User: What chemical problem does this site on an HTH cro/C1-type domain-containing protein pose for a nanobody?

Advisor: Its helices and loops mix aromatic side chains with many acidic and a few basic ones. A binder has to cover greasy surface while giving partners to the polar groups it buries. The structures and binding changes discussed here come from computation, with no laboratory measurement behind them.

User: Here are the sequences, numbered sequentially along each chain rather than by an antibody scheme.

Target: MAEKFSHYDSADYLETEEDIRLYLEACQDEGGDDPAFIVHTLGVVARARNMSQLARDSGLTRAGLYKALSPEGNPSFATVQKVAKGLGLKLTIQPISQ

Starting nanobody: QVQLVESGGGLVQAGGSLRLSCAASGSISRADAAGWYRQAPGKQRELVAAIFLGGRTNYADSVKGRFTISRDNAKNTVYLQMNSLKPGDTAVYYCNLIFEKFDDVDEYWGQGTQVTVSS

Co-folded model of the target and the binder:
Amino acid sequence: MAEKFSHYDSADYLETEEDIRLYLEACQDEGGDDPAFIVHTLGVVARARNMSQLARDSGLTRAGLYKALSPEGNPSFATVQKVAKGLGLKLTIQPISQ
Amino acid sequence: QVQLVESGGGLVQAGGSLRLSCAASGSISRADAAGWYRQAPGKQRELVAAIFLGGRTNYADSVKGRFTISRDNAKNTVYLQMNSLKPGDTAVYYCNLIFEKFDDVDEYWGQGTQVTVSS
Repeated sequence: MAEKFSHYDSADYLETEEDIRLYLEACQDEGGDDPAFIVHTLGVVARARNMSQLARDSGLTRAGLYKALSPEGNPSFATVQKVAKGLGLKLTIQPISQ
Repeated sequence: QVQLVESGGGLVQAGGSLRLSCAASGSISRADAAGWYRQAPGKQRELVAAIFLGGRTNYADSVKGRFTISRDNAKNTVYLQMNSLKPGDTAVYYCNLIFEKFDDVDEYWGQGTQVTVSS
């Protein structure tokens, strides 16, 4: 729907697991050291997968998951870790090579 | 607030090529989508091409194979390469950027650049 482009959810364009992997690589390259951006990108991936299943796997209610992944959510690190794990992702700490 | 300025439009003969540029006043690297739209006189604005964070692209059927959207995050610029231009491509071309929020979007538009394709 071209005329409603601004109302499309970018998660709708993540149709395959490869789409999700490529999206995450781009997000890491563009803002992987910004907590707010990480939360945003986890929200996009969560919407592309299954929000109900993710809530169960993360130990959150669906409403709690939506709030945590919103721009104003400011989730704890423990929450981010649970969400990432539920999405099949591993958070790692790497030395800054520069 | 991001300001967008399109350039590269002009008059070209059918079969020719043009490259449109859309320079942003701020970073585009985290935009969830960037796009080019066009509007011919008396017609509604239509999507021409979109590129999403992650590299996925979408094109109007009328331009597939002829137009290529790309973005250069280092230069904060979105491009539209237009090849094999036809008189029907004559329009004002607008770029936009979209930054998604949980329940809304921030949408930014340029002022447009005229493309005229003569027979």

Each variant mutates the baseline, the best binder so far. What does S29E/A50S/L53A do?

Advisor: The modelled interaction gets weaker, and no reliable pose emerges. Binder S29 lies against target E30, where a glutamate could be repelled, and alanine would cover less of target Y23, C27 and F37 than L53 does. The three mutations cannot be judged separately here.

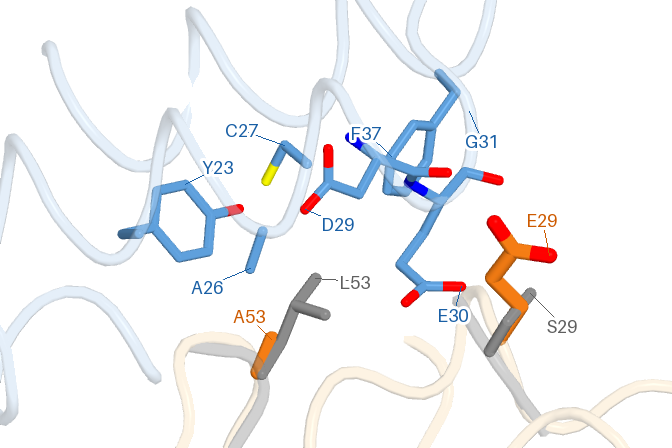
L53A and S29E, laid onto the earlier pose near target Y23, C27, E30 and F37, with old side chains gray, new ones orange and target residues blue. Only one of the repeated predictions is pictured each time, with dashes for its possible hydrogen bonds; the description keeps to bonds found in a majority of the models.

User: And R30W/A50E/I98L?

Advisor: This is computed to be unfavorable, again without a convincing pose. Binder R30 pairs with target D34 and rests on F37, and tryptophan cannot supply that salt bridge. The new acid at 50 or the reshaped side chain beside target S6 could also contribute.

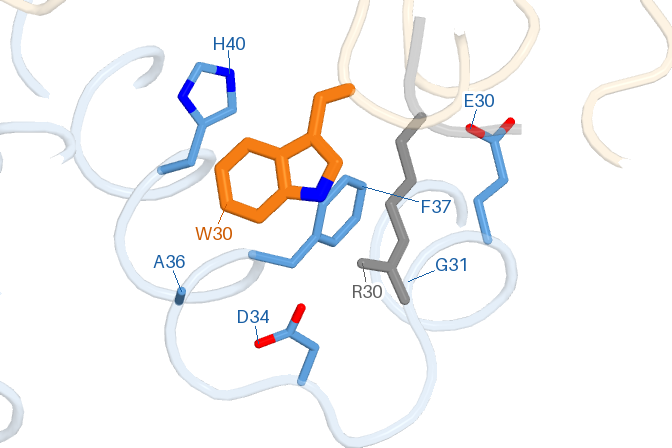
R30W near target D34 and F37.

User: What about A50S alone?

Advisor: The modelled interaction gets much stronger. The alanine in CDR2 has no steady contact, whereas serine hydrogen-bonds to target Y13, and binder F52 now reaches target L14 and Y23. A small hydroxyl probably helps seat the loop. This variant becomes the baseline.

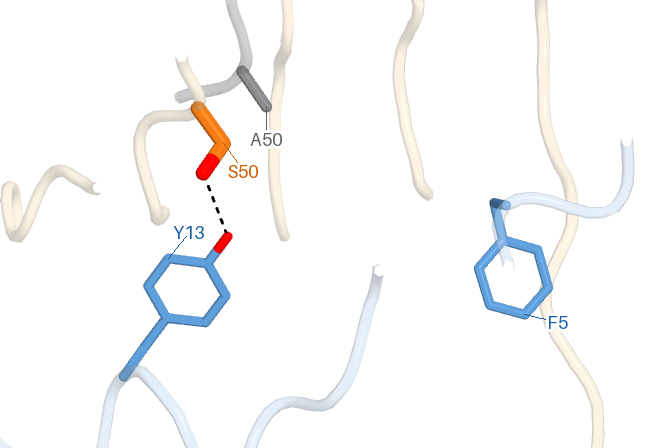
A50S with target F5 and Y13.

User: Does D103G in CDR3 matter?

Advisor: Predicted binding is essentially unchanged. The aspartate has no consistent partner, and glycine only grazes target R47. With small gains and losses elsewhere, the baseline stays.

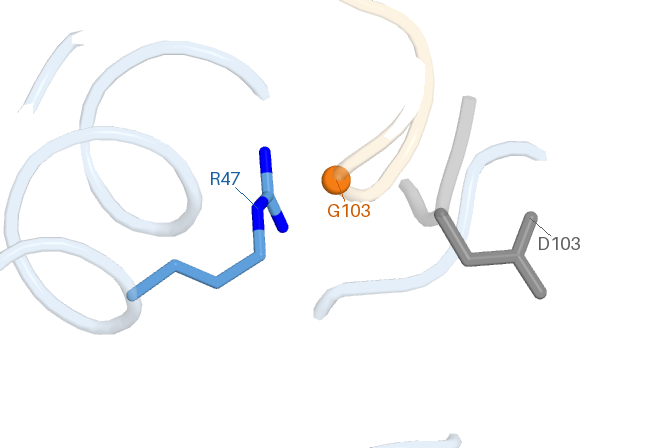
D103G beside target R47.

User: How does R56I fare?

Advisor: It is computed to be highly unfavorable, leaving the pose uncertain. Binder R56 forms salt bridges with target E15 and D19, hydrogen-bonds to the D12 backbone and lies against Y13. Isoleucine offers this acidic patch neither charge nor a side-chain donor, which likely explains the loss.

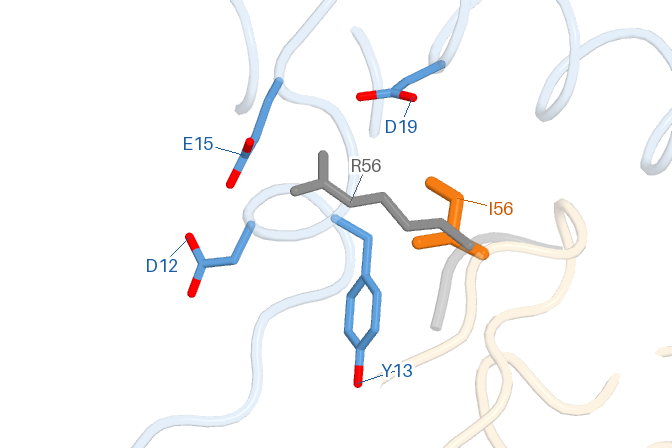
R56I among target D12, Y13, E15 and D19.

User: What happens with A33Y in CDR1?

Advisor: The modelled interaction weakens. Alanine touches target Y8, and tyrosine adds F5 and Y13, but the hydrogen bonds from binder S50 to target Y13 and binder D32 to target H40 disappear. The ring seems to gain packing by displacing useful polar contacts.

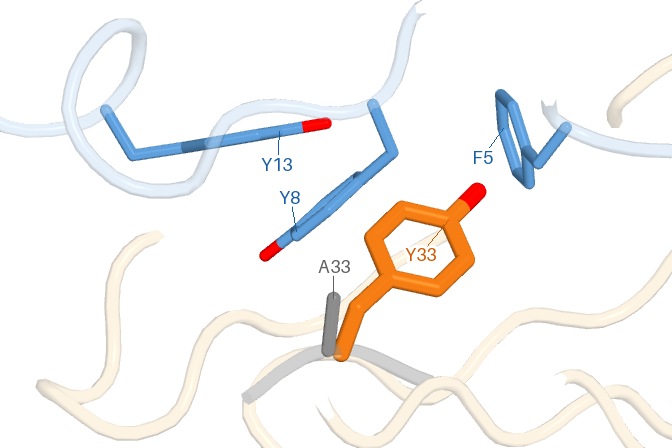
A33Y with target F5, Y8 and Y13.

User: And S29R/L53R/E100D?

Advisor: Together they are computed to be unfavorable. Binder R29 adds a hydrogen bond to the target E30 backbone, R53 spreads onto target A26 and F37, and D100 keeps the salt bridge to target R47. These contacts do not explain the decline, though burying arginine on a greasy surface may be costly.

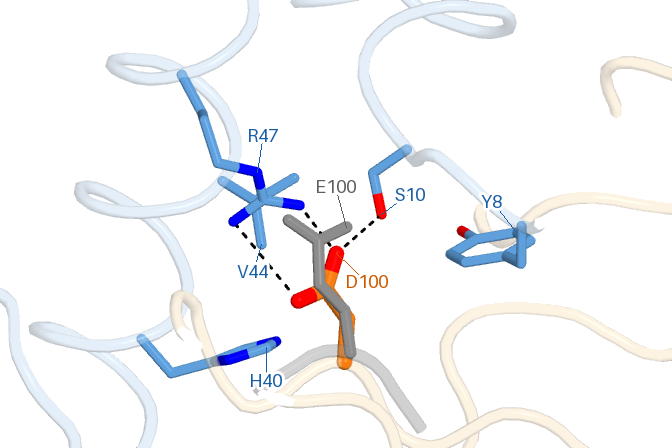
E100D near target Y8, S10, H40 and R47.

User: What does F52L do?

Advisor: The modelled interaction becomes far weaker, with no dependable pose. Binder F52 sits among target Y8, Y13, L14 and Y23. Leucine keeps the hydrophobicity but apparently cannot reproduce the flat ring's fit.

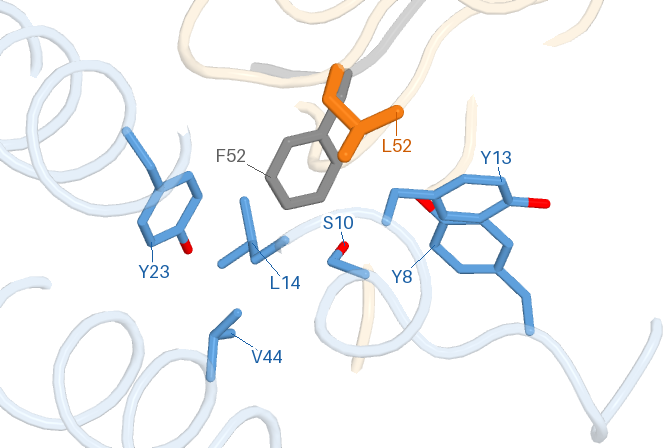
F52L among target Y8, Y13, L14 and Y23.

User: And L53Y, next door?

Advisor: Predicted binding drops sharply, and the binder has no well-defined placement. Its L53 rests on target Y23 and C27, a helical surface that may lack room for a rigid tyrosine ring.

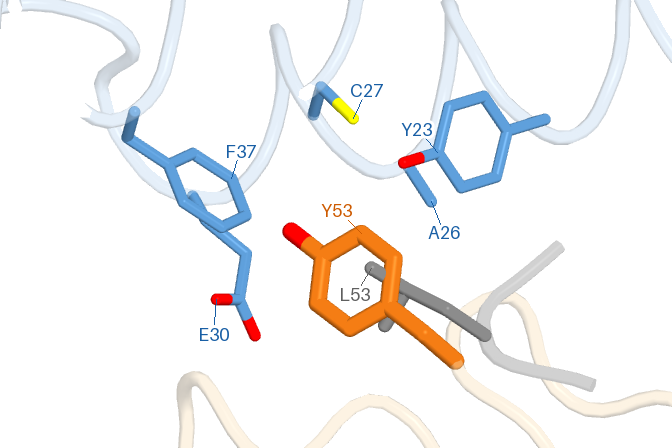
L53Y facing target Y23, A26 and C27.

User: How about F52N/N58K/D103G?

Advisor: The combination is computed to be favorable and becomes the baseline. Binder N52 retains only target Y13 from the phenylalanine's contacts. However, where N58 merely brushes that tyrosine, K58 lies along it, hydrogen-bonds to the target D12 backbone and pairs with E15. Added positive charge plausibly suits this patch, though neither CDR2 mutation is isolated. A ring at 52 is evidently dispensable in this setting.

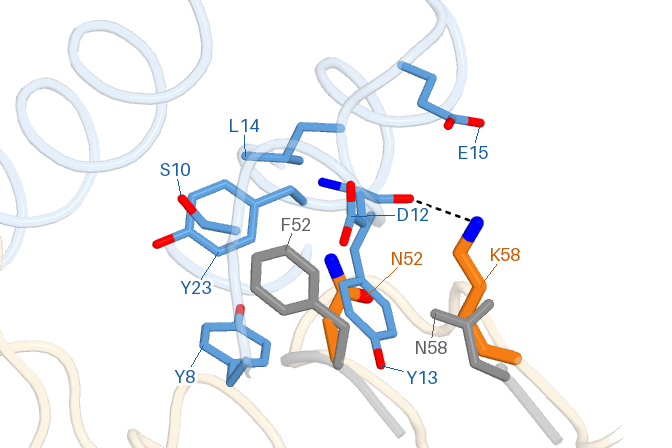
F52N and N58K near target D12, Y13 and E15.

User: What does E100D do by itself on this baseline?

Advisor: It strengthens the modelled interaction and is carried forward. Glutamate pairs with target R47. Aspartate gives that up but keeps touching V44, and hydrogen-bonds to target S10 and, through a backbone contact, H40. Binder F102 also gains target G43 and M51, so the shorter side chain may let CDR3 settle closer.

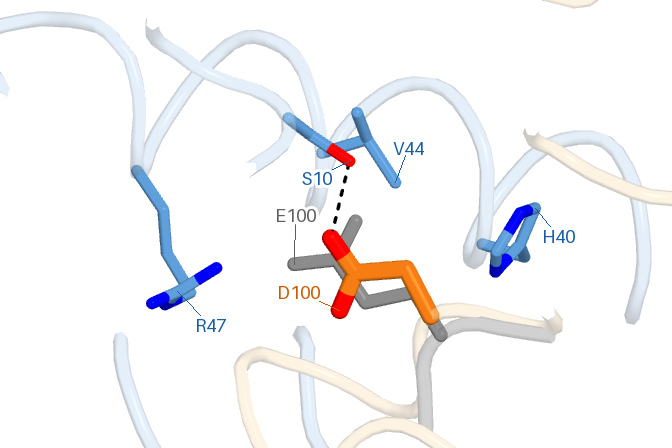
E100D with target S10, H40, V44 and R47.

User: And R30Q/N52D/D100N?

Advisor: The modelled interaction is much weaker, and no trustworthy pose remains. The binder loses the charge that pairs with target D34, gains an acid beside target Y13 and neutralizes the group facing target S10. Any of these could matter.

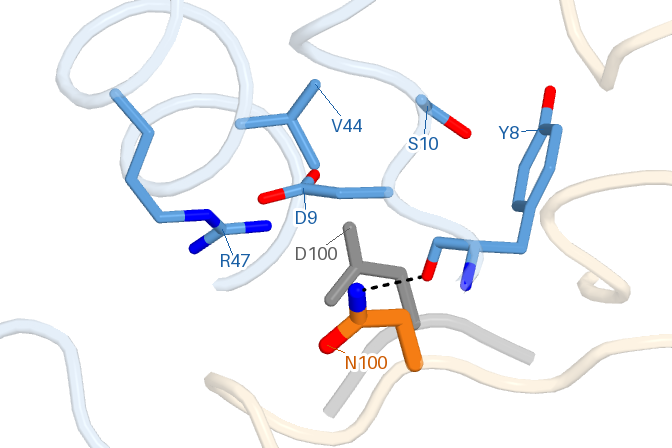
D100N near target S10, V44 and R47.

User: What if N52D is the only mutation?

Advisor: That is computed to be strongly unfavorable too. Asparagine hydrogen-bonds to the target Y13 backbone, while aspartate only rests against that residue, and binder R56 loses its salt bridge to target E15. Replacing a donor with a negative charge near an acidic patch is the likely cost.

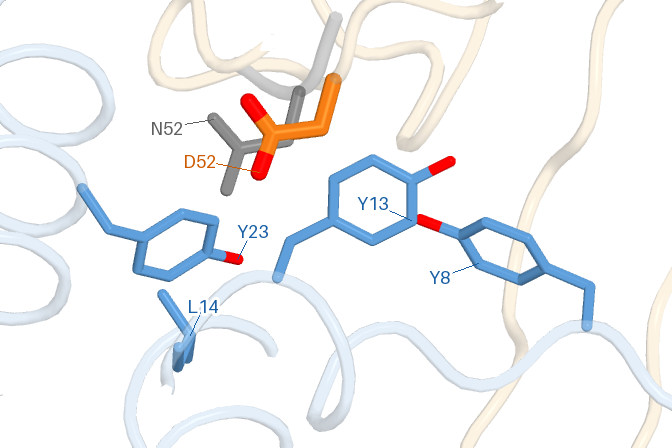
N52D among target Y8, Y13, L14 and Y23.

User: How does L53I/R56Y turn out?

Advisor: The modelled interaction gets weaker. Binder I53 keeps target Y23 and C27 and adds E30. Binder Y56 hydrogen-bonds to target E15 but cannot replace arginine's salt bridges, and binder N52 and K58 lose their hydrogen bonds to the target backbone. Lost charge is a plausible cause, although isoleucine may share the blame.

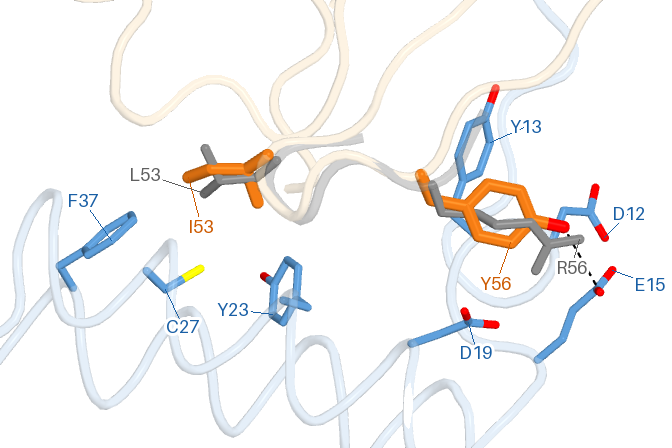
L53I and R56Y with target E15, D19, Y23 and C27.

User: And S50W?

Advisor: It is computed to be unfavorable. Tryptophan lies against target Y8 and Y13, but the serine's hydrogen bond to Y13 goes, as does the one from binder N52. Extra aromatic surface seems a poor trade for these bonds.

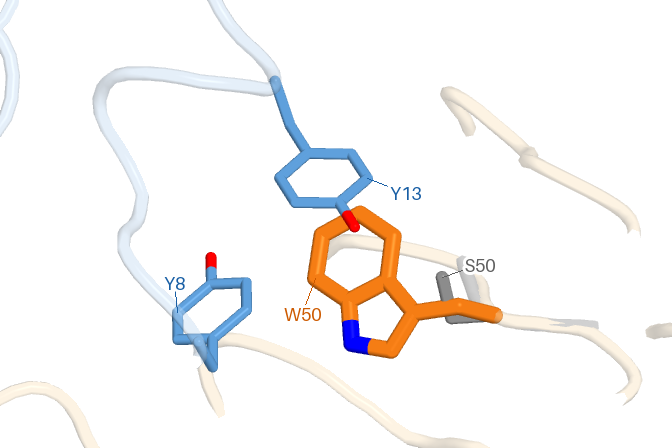
S50W against target Y8 and Y13.

User: What about S29N/V105L?

Advisor: The modelled interaction gets stronger, making this the baseline. Binder S29 only touches target E30, whereas asparagine also donates a hydrogen bond to it. In CDR3, valine's backbone hydrogen bond with target K4 gives way to leucine packing on Y8. Either mutation could account for the gain.

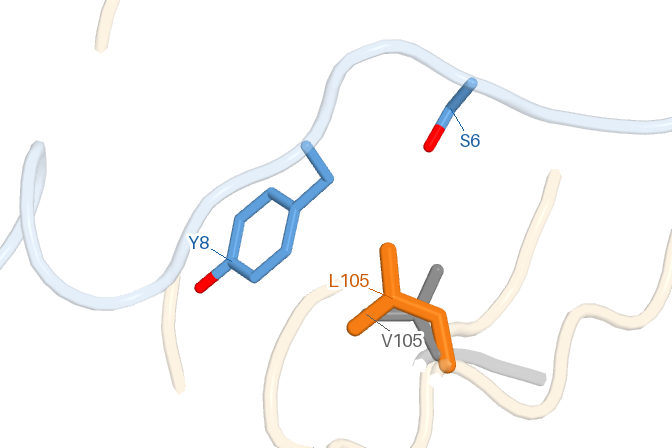
V105L near target S6 and Y8.

User: And N29M/N52H/L105W?

Advisor: A large weakening is predicted. Methionine drops the hydrogen bond to target E30, histidine trades the target Y13 backbone bond for one to Y8, and tryptophan spreads from target K4 to Y8. Meanwhile, binder D100 and F102 lose backbone hydrogen bonds with target H40 and R47. The added bulk may shift the loops, but no single mutation can be blamed.

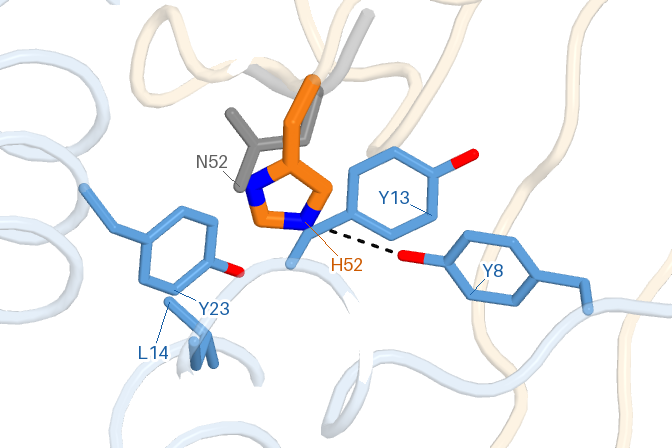
N52H among target Y8, Y13, L14 and Y23.

User: Which design comes out best overall?

Advisor: The one carrying S29N/A50S/F52N/N58K/E100D/D103G/V105L. Its interface is confidently modelled, and its predicted binding is far stronger than the starting nanobody's.

Final nanobody: QVQLVESGGGLVQAGGSLRLSCAASGSINRADAAGWYRQAPGKQRELVASINLGGRTKYADSVKGRFTISRDNAKNTVYLQMNSLKPGDTAVYYCNLIFDKFGDLDEYWGQGTQVTVSS

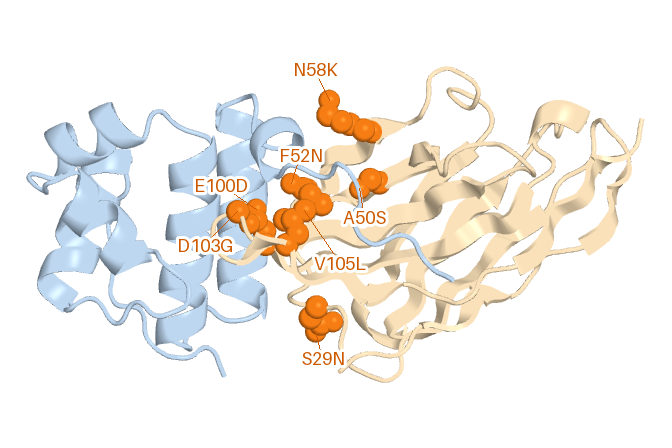
The final complex, with the target pale blue, the binder pale orange and side chains that differ from the start as orange spheres.

User: So what does this target want from a binder?

Advisor: Around target Y13, the predictions favor small polar side chains: serine at binder position 50 and, with lysine at 58, asparagine at 52. They favor arginine at 56 for target E15 and D19, and leucine at 53 for the Y23/C27 surface.

In CDR3, they favor a short acid at 100, facing target S10. The best model also nestles binder F102 among target M51, Y66 and P71, and binder L105 against target Y8. In CDR1, binder N29 and R30 meet target E30 and D34, while binder D32 bonds to target Y23 and H40. These assignments are less certain, since none is tested alone.

The predictions argue against removing the positive charge at 56, placing aspartate or leucine at 52, and putting large rings at 33, 50 or 53. On this surface, extra bulk that displaces hydrogen bonds tends to weaken the modelled interaction.